The binder, a nanobody, covers a surface of helices, short strands and loops on 5-formyltetrahydrofolate cyclo-ligase from an unclassified Bacillota bacterium. This surface mixes hydrophobic side chains, charged groups and exposed backbone. All structures and outcomes described here are computed, and none is measured.

Target sequence, possibly one domain of the enzyme: MEKKLLRKKHIFMRNQLPYKLVCDLSDEITEKFIESDLYKQSKELFIYVGVKNEVNTLTIIEHALKDDRKVAVPKTYNRGIMKFFYIDSLEELVLGNFGLLEPTNILTEAISNQQSLFLVPGIVFDKAKNRIGYGAGFYDNYLRNHLYHKSIALAYESQIEEEIPATSNDVAMNLIITEKNIYK

Starting nanobody: QVQLVESGGGLVQTGDSLRLSCAASGRTSSIYLMGWFRQAPGKERELVAAILSRNGSTYYADFAKGRFTISRDNAKNMLYLRMSSLKPEDTAVYYCAAERLSVNVQIPEAYDYWGQGTQVTVSS

Folding the sequences together gives this model.
């Protein structure tokens, strides 16, 4: 199935999830993430702020800040450019276009290092940890161009396919955590 | 735990202005996001505007941009919606809503607390 058709299928399926279920599944995923070795070994999280029916990441952000970790949140720009900025609290996020929480550009830009862990959003994944995103290539471009890009995808089990198309420009995840499984 | 009470609705004419108020009480320190929603007869509830409680960052639906202003008085635990240049299509029940920890400003189900609503009717 082509990437475009898979995106349409999985966006439709995710949009059908009741919000209470999104919250419950996100809580289960959060518990598995916090207990993971990759989280425990990390000192800095590069983490998206979940929107719509994405896995809710706010609890992870709050936990990581209280657990003495640096937290960096992305801001997107034109032409596929993405940068991460450190935050000390959720109060430093503002509502941008489309009602998305994002950092202001007066914050300090974060550059990944060997203690960095990325949490990466996506629409569909497979058991080999390939990822299809929203089609703009922000994360693939970013991760491909940074030396230190150890990554976890947070997903619902319903977003896991047996196999999805992947090219040499796509970056696979190191781990996928769902409410039911951990794909290594 | 948090109670929200709207006021300020009524019957106005096209082109008029109106200010809605929402008094919040209870454990208001836990509120991260507040918003105004509206529901016209036979339509689904839709976001009008939202504001982050702590830093005052705002978001507006397209139909509200340039005509409506959301604001908050944290000392009084009041949320406001100033509506200007009102049109008949703005006729709806307007609801105040609040949530503790979520980024889904446009999804009514994400909000934990709701007022009972206040009717706004805009005549030709």
């Amino acid at each position: 199935m082509e990437k475009k058709l898979l995106r349409k299928k999985h966006i439709f399926m995710r949009n059908q999830l009741p919000y209470k279920l999104v919250c419950d599944l996100s809580d289960e995923i959060t518990e598995k993430f916090i207990e993971s070795d990759l989280y425990k070994q990390s000192k800095e999280l590069f983490i998206y702020v979940g929107v719509k029916n994405e896995v809710n990441t706010l609890t992870i952000i709050e936990h990581a800040l209280k657990d003495d970790r640096k937290v960096a949140v992305p801001k997107t720009y034109n032409r596929g450019i993405m940068k991460f900025f450190y935050i000390d609290s959720l109060e430093e996020l503002v509502l941008g276009n489309f009602g998305l929480l994002e950092p202001t550009n007066i914050l300090t830009e974060a550059i990944s290092n060997q203690q960095s862990l990325f949490l990466v959003p996506g629409i569909v994944f497979d058991k080999a940890k390939n990822r299809i995103g929203y089609g703009a290539g922000f994360y693939d471009n970013y991760l491909r161009n940074h030396l230190y890009h150890k990554s976890i995808a947070l997903a619902y089990e319903s977003q896991i396919e047996e196999e999805i198309p992947a090219t040499s420009n796509d970056v696979a995840m190191n781990l996928i955590i769902t409410e039911k499984n951990i794909y290594k | 735990q948090v109670q929200l009470v709207e006021s300020g609705g009524g019957l106005v004419q096209t082109g008029d202005s109106l200010r809605l108020s929402c008094a919040a009480s209870g454990r208001t320190s836990s509120i991260y996001l507040m918003g105004w929603f509206r529901q016209a007869p036979g339509k689904e509830r839709e976001l009008v505007a939202a504001i982050l409680s702590r830093n005052g960052s705002t978001y507006y639906a397209d139909f509200a941009k340039g005509r409506f202003t959301i604001s908050r008085d944290n000392a009084k635990n009041m949320l406001y919606l100033r509506m200007s240049s009102l049109k008949p299509e703005d006729t709806a029940v307007y609801y105040c809503a609040a949530e503790r920890l979520s980024v889904n400003v446009q999804i009514p189900e994400a909000y934990d607390y709701w007022g009972q609503g206040t009717q706004v009717t805009v005549s030709s």

Residues are numbered sequentially along each chain, without an antibody numbering scheme. Each candidate makes one change to the parent sequence, the best design up to that point, and is compared with it.

## Candidate 1: position 107

Changing isoleucine 107 to tryptophan in CDR3 has a negative predicted effect. Ile107 packs against target Lys52, and the indole keeps that contact while also reaching target Asn53. Binder Gln106 gains a hydrogen bond to the backbone of target Phe98. These added contacts do not explain the decline, and the change is dropped.

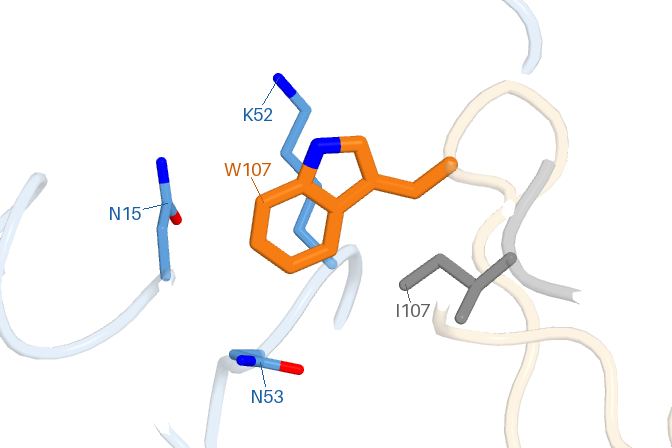
Isoleucine 107 to tryptophan, with the old side chain in gray, the new one in orange, and target Asn15, Lys52 and Asn53 in blue. Each close-up shows one of several predicted models, with close polar atoms joined by dashes; the text follows the consensus of the predictions, so the two can differ.

## Candidate 2: position 101

Leucine 101 to isoleucine, also in CDR3, is predicted to be tolerated. Both isomers lie against target Leu58, which suggests that either shape can serve this hydrophobic contact. Binder Asn104 now touches target Val51, and binder Gln106 bonds to the target's Phe98 backbone, but with no net benefit the leucine stays.

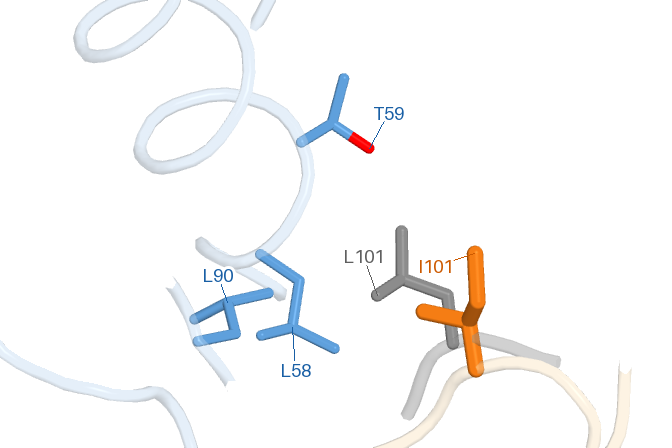
Leucine 101 to isoleucine, near target Leu58, Thr59 and Leu90.

## Candidate 3: position 59

In CDR2, tyrosine 59 to valine is predicted to destabilize the complex. The tyrosine ring rests on target Leu95, Phe98 and Gly99, whereas the shorter valine reaches only Leu95 and Gly99. Losing the aromatic contact with Phe98 is the likely cost, and Tyr59 is retained.

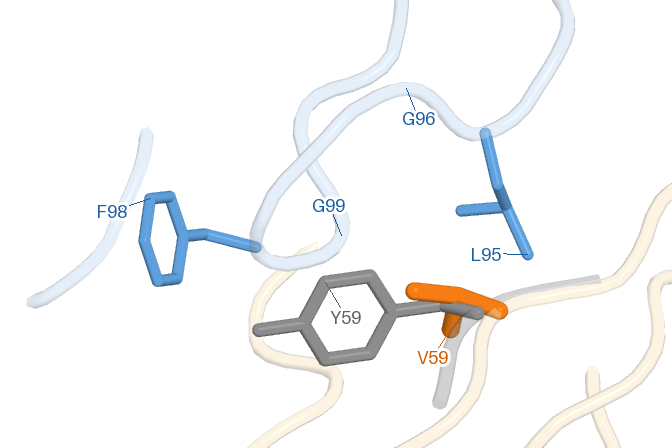
Tyrosine 59 to valine, with target Leu95, Gly96, Phe98 and Gly99.

## Candidate 4: position 57

Serine 57 to isoleucine in CDR2 is predicted to be severely damaging. The serine sits against target Val94 and hydrogen-bonds to the backbone of target Leu95. With isoleucine, the nanobody cannot be placed reliably on the target. A larger side chain without a hydroxyl probably suits this close approach to the strand poorly, and the change is discarded.

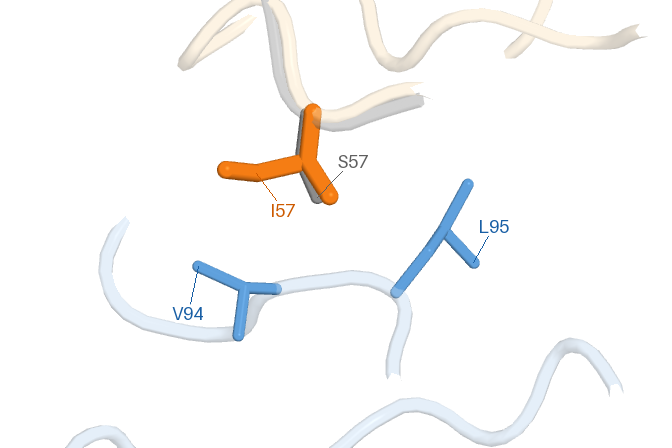
Serine 57 to isoleucine, laid onto the parent's pose beside target Val94 and Leu95.

## Candidate 5: position 55

The predicted effect of asparagine 55 to lysine, in CDR2, is negative. Asn55 hydrogen-bonds to the backbone of target Glu91 and Leu93. Lysine gives up both bonds and leans on target Glu92, while binder Tyr32 picks up target Glu91. A positive charge near these glutamates seems a poor substitute for a short amide matched to the backbone, so Asn55 remains.

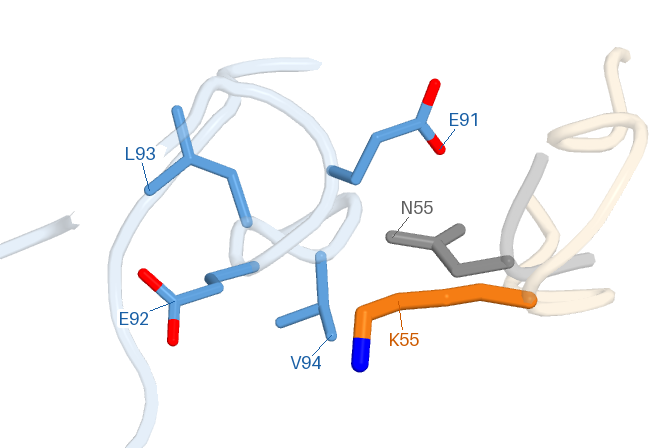
Asparagine 55 to lysine, alongside target Glu91, Glu92, Leu93 and Val94.

## Candidate 6: position 57

Serine 57 to leucine is predicted to destabilize the complex strongly. As with isoleucine, no dependable binding arrangement emerges to replace the serine's contacts with target Val94 and Leu95. The two side chains branch at different points, so their shared bulk or lack of a hydroxyl is the more plausible cause. The serine is kept.

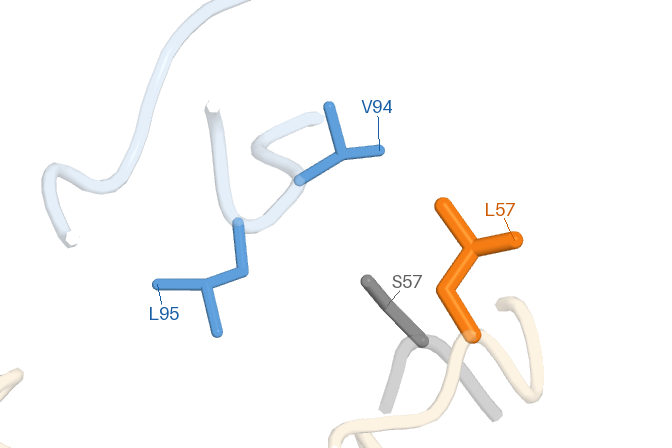
Serine 57 to leucine, next to target Val94 and Leu95.

## Candidate 7: position 104

Replacing asparagine 104 with aspartate in CDR3 is predicted to be damaging. Asn104 packs on target Lys52 and hydrogen-bonds to its backbone. Aspartate keeps the bond but loses the packing and forms no salt bridge, while binder Gln106 bonds to the target's Phe98 backbone. An unpaired charge may be harder to accommodate here than a neutral amide, and the change is set aside.

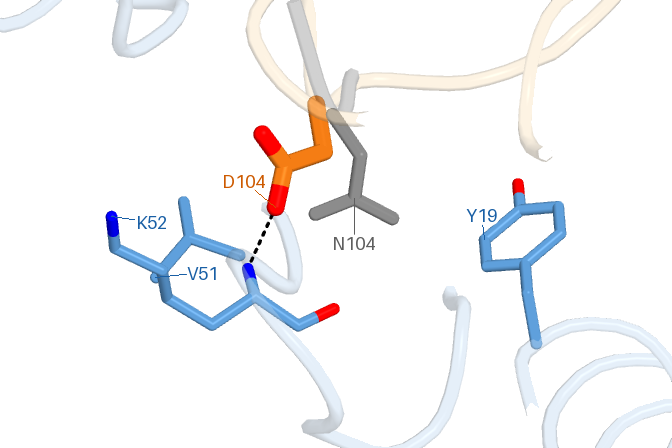
Asparagine 104 to aspartate, with target Tyr19, Val51 and Lys52.

## Candidate 8: position 107

For isoleucine 107 to serine, the predicted effect is negative. The isoleucine's contact with target Lys52 disappears, and serine finds no lasting partner. Taken with the tryptophan result, this suggests that a medium-sized aliphatic group best complements the lysine's hydrocarbon stem. Ile107 stays.

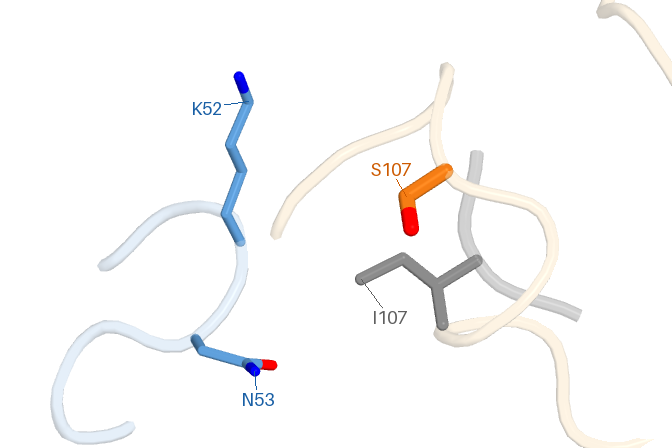
Isoleucine 107 to serine, near target Lys52 and Asn53.

## Candidate 9: position 110

Alanine 110 to isoleucine in CDR3 is predicted to destabilize the complex. The alanine's methyl group lies against target Tyr19, but the isoleucine variant has no well-defined position on the target, so its contacts are unknown. There may be too little room beside the ring for a branched side chain. The parent sequence is unchanged.

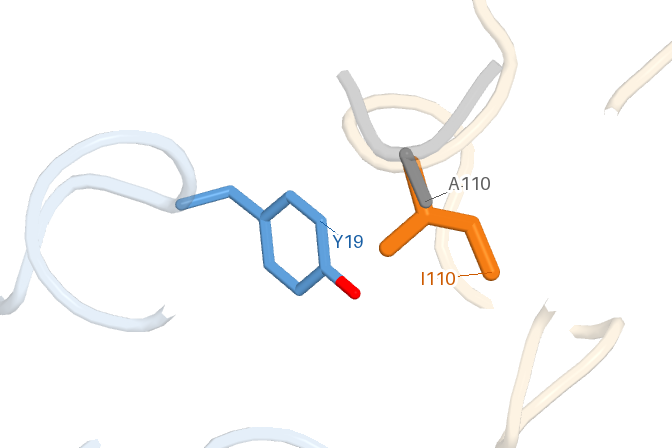
Alanine 110 to isoleucine, beside target Tyr19.

## Candidate 10: position 110

Alanine 110 to aspartate has a strongly negative predicted effect. Again the modelled complex is too uncertain to show what replaces the contact with target Tyr19. Both substitutions add bulk, and aspartate would also bring a charge against the aromatic ring, which may account for its larger penalty. Alanine is retained.

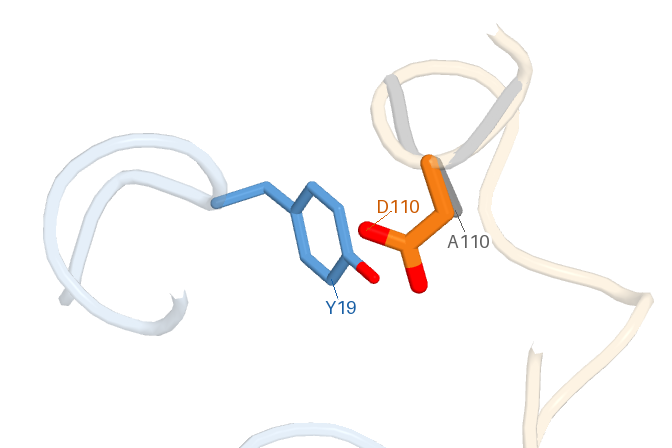
Alanine 110 to aspartate, superimposed on the parent's pose at target Tyr19.

## Candidate 11: position 54

Arginine 54 to aspartate, in CDR2, is predicted to be damaging. Arg54 packs against target Glu91 and forms a salt bridge with it. Aspartate still touches the glutamate but puts two negative charges close together. Exchanging attraction for repulsion probably explains the result, and the arginine stays.

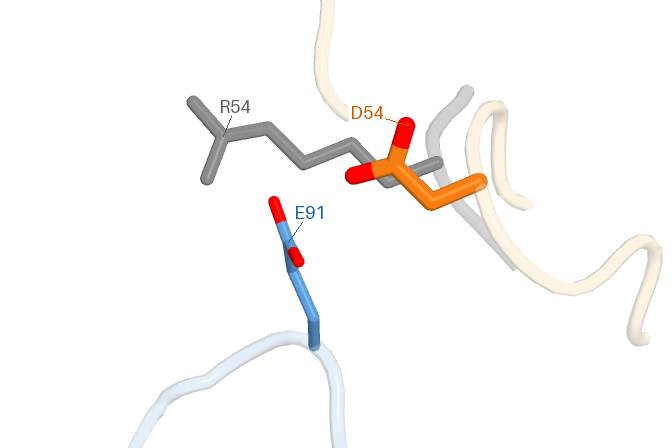
Arginine 54 to aspartate, facing target Glu91.

## Candidate 12: position 59

With tyrosine 59 changed to tryptophan, the predicted effect is negative. The indole keeps target Leu95 and Gly99 and adds a hydrogen bond to the backbone of target Asn97. However, it loses target Phe98, and binder Tyr32 loses target Leu90. Valine also misses Phe98, which supports the inference that this contact matters. The change is not adopted.

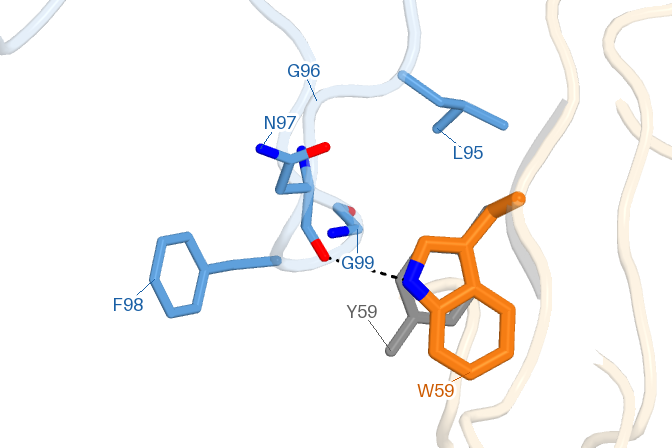
Tyrosine 59 to tryptophan, with the target loop from Leu95 to Gly99.

## Candidate 13: position 52

Leucine 52 to isoleucine in CDR2 is predicted to destabilize the complex. Binder Leu52 nestles against target Val94, Leu95 and Leu101, while isoleucine touches only the first two. Branching nearer the backbone appears to leave this hydrophobic patch incompletely covered, so the leucine remains.

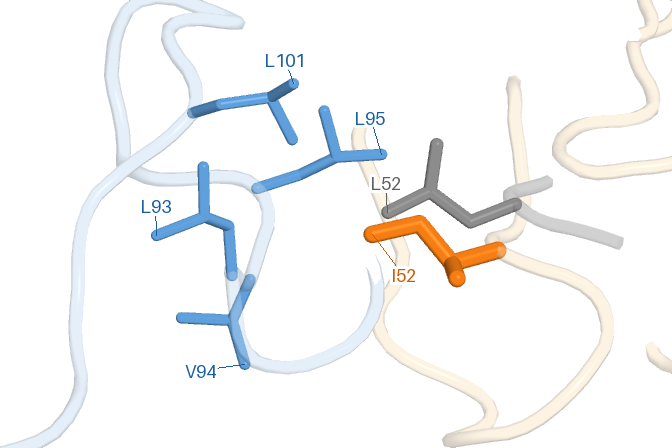
Leucine 52 to isoleucine, among target Leu93, Val94, Leu95 and Leu101.

## Candidate 14: position 52

Leucine 52 to glutamate is predicted to be highly damaging. The leucine's three hydrophobic contacts give way to a complex with no reliable geometry. Burying a carboxylate among target Val94, Leu95 and Leu101 would likely cost much more than altering the shape of a nonpolar group. This change is dropped.

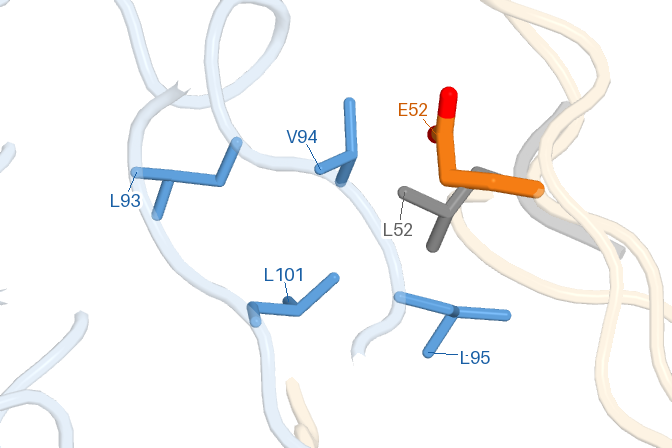
Leucine 52 to glutamate, with target Leu93, Val94, Leu95 and Leu101.

## Candidate 15: position 106

Glutamine 106 to aspartate in CDR3 is predicted to be advantageous. Gln106 only grazes target Phe98, and the aspartate has no persistent contact with the target. Binder Val105 gains packing on target Leu95, while binder Asn104 loses its packing on target Lys52. The loop may be settling differently, though the contacts offer no clear explanation. This candidate becomes the parent sequence.

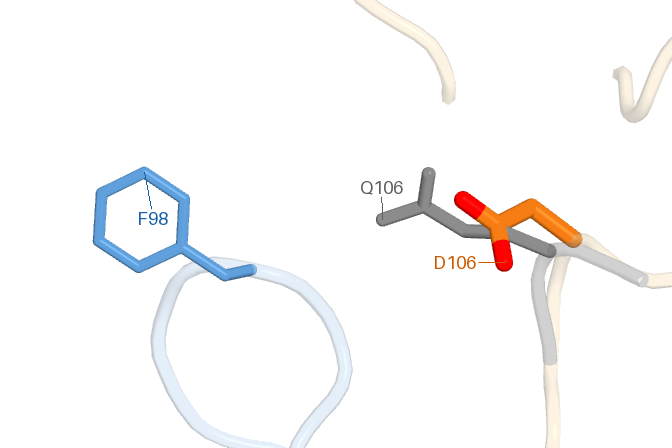
Glutamine 106 to aspartate, near target Phe98.

## Candidate 16: position 103

Valine 103 to serine, made in CDR3 with Asp106 in place, is predicted to stabilize the complex. The valine packs on target Leu58 and Leu101. Serine lets go of Leu101, keeps Leu58 and hydrogen-bonds to the backbone of target Gly50, while binder Asn104 gains target Val51. A small polar group that engages the loop backbone seems to be worth more than the lost hydrophobic contact. The change is carried forward.

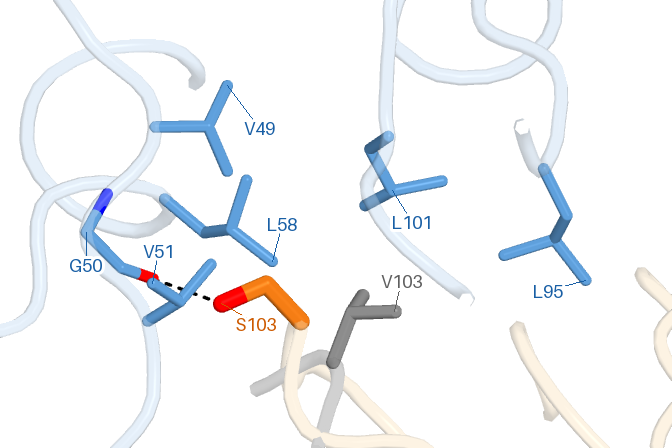
Valine 103 to serine, surrounded by target Val49, Gly50, Val51, Leu58, Leu95 and Leu101.

## The resulting design

The best design overall combines glutamine 106 to aspartate with valine 103 to serine: QVQLVESGGGLVQTGDSLRLSCAASGRTSSIYLMGWFRQAPGKERELVAAILSRNGSTYYADFAKGRFTISRDNAKNMLYLRMSSLKPEDTAVYYCAAERLSSNVDIPEAYDYWGQGTQVTVSS

It is predicted to be far better than the starting nanobody, and its interface is modelled with confidence. Here binder Asp106 forms a salt bridge with target Lys52, a pairing not seen consistently when the aspartate is first introduced.

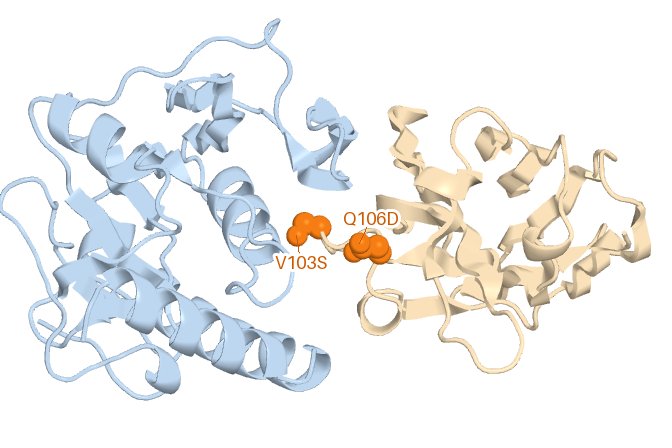
The whole final complex, with the target in pale blue, the binder in pale orange and the changed side chains, Ser103 and Asp106, as orange spheres.

## What the target wants

Along the target's segment from Leu90 to Leu101, the predictions favor the original CDR2. Binder Leu52 covers the hydrophobic patch, Arg54 pairs with target Glu91, Asn55 and Ser57 supply compact polar groups for backbone hydrogen bonds, and Tyr59 reaches target Phe98. Binder Tyr32 in CDR1 also contacts this segment, but its role is untested.

In CDR3, the predictions favor leucine or isoleucine at 101 against target Leu58, a small hydroxyl at 103 for the target's Gly50 backbone, and a neutral amide at 104. Near target Lys52 they prefer aspartate at 106 and a medium aliphatic group at 107, and against target Tyr19 they prefer alanine at 110.

The largest predicted penalties come from bulky hydrophobic groups at binder position 57 and negative charge at 52 or 110. The predictions also argue against aspartate at 54 or 104, lysine at 55, isoleucine at 52 or 110, and the larger and smaller replacements tried at 59 and 107, even where these add contacts.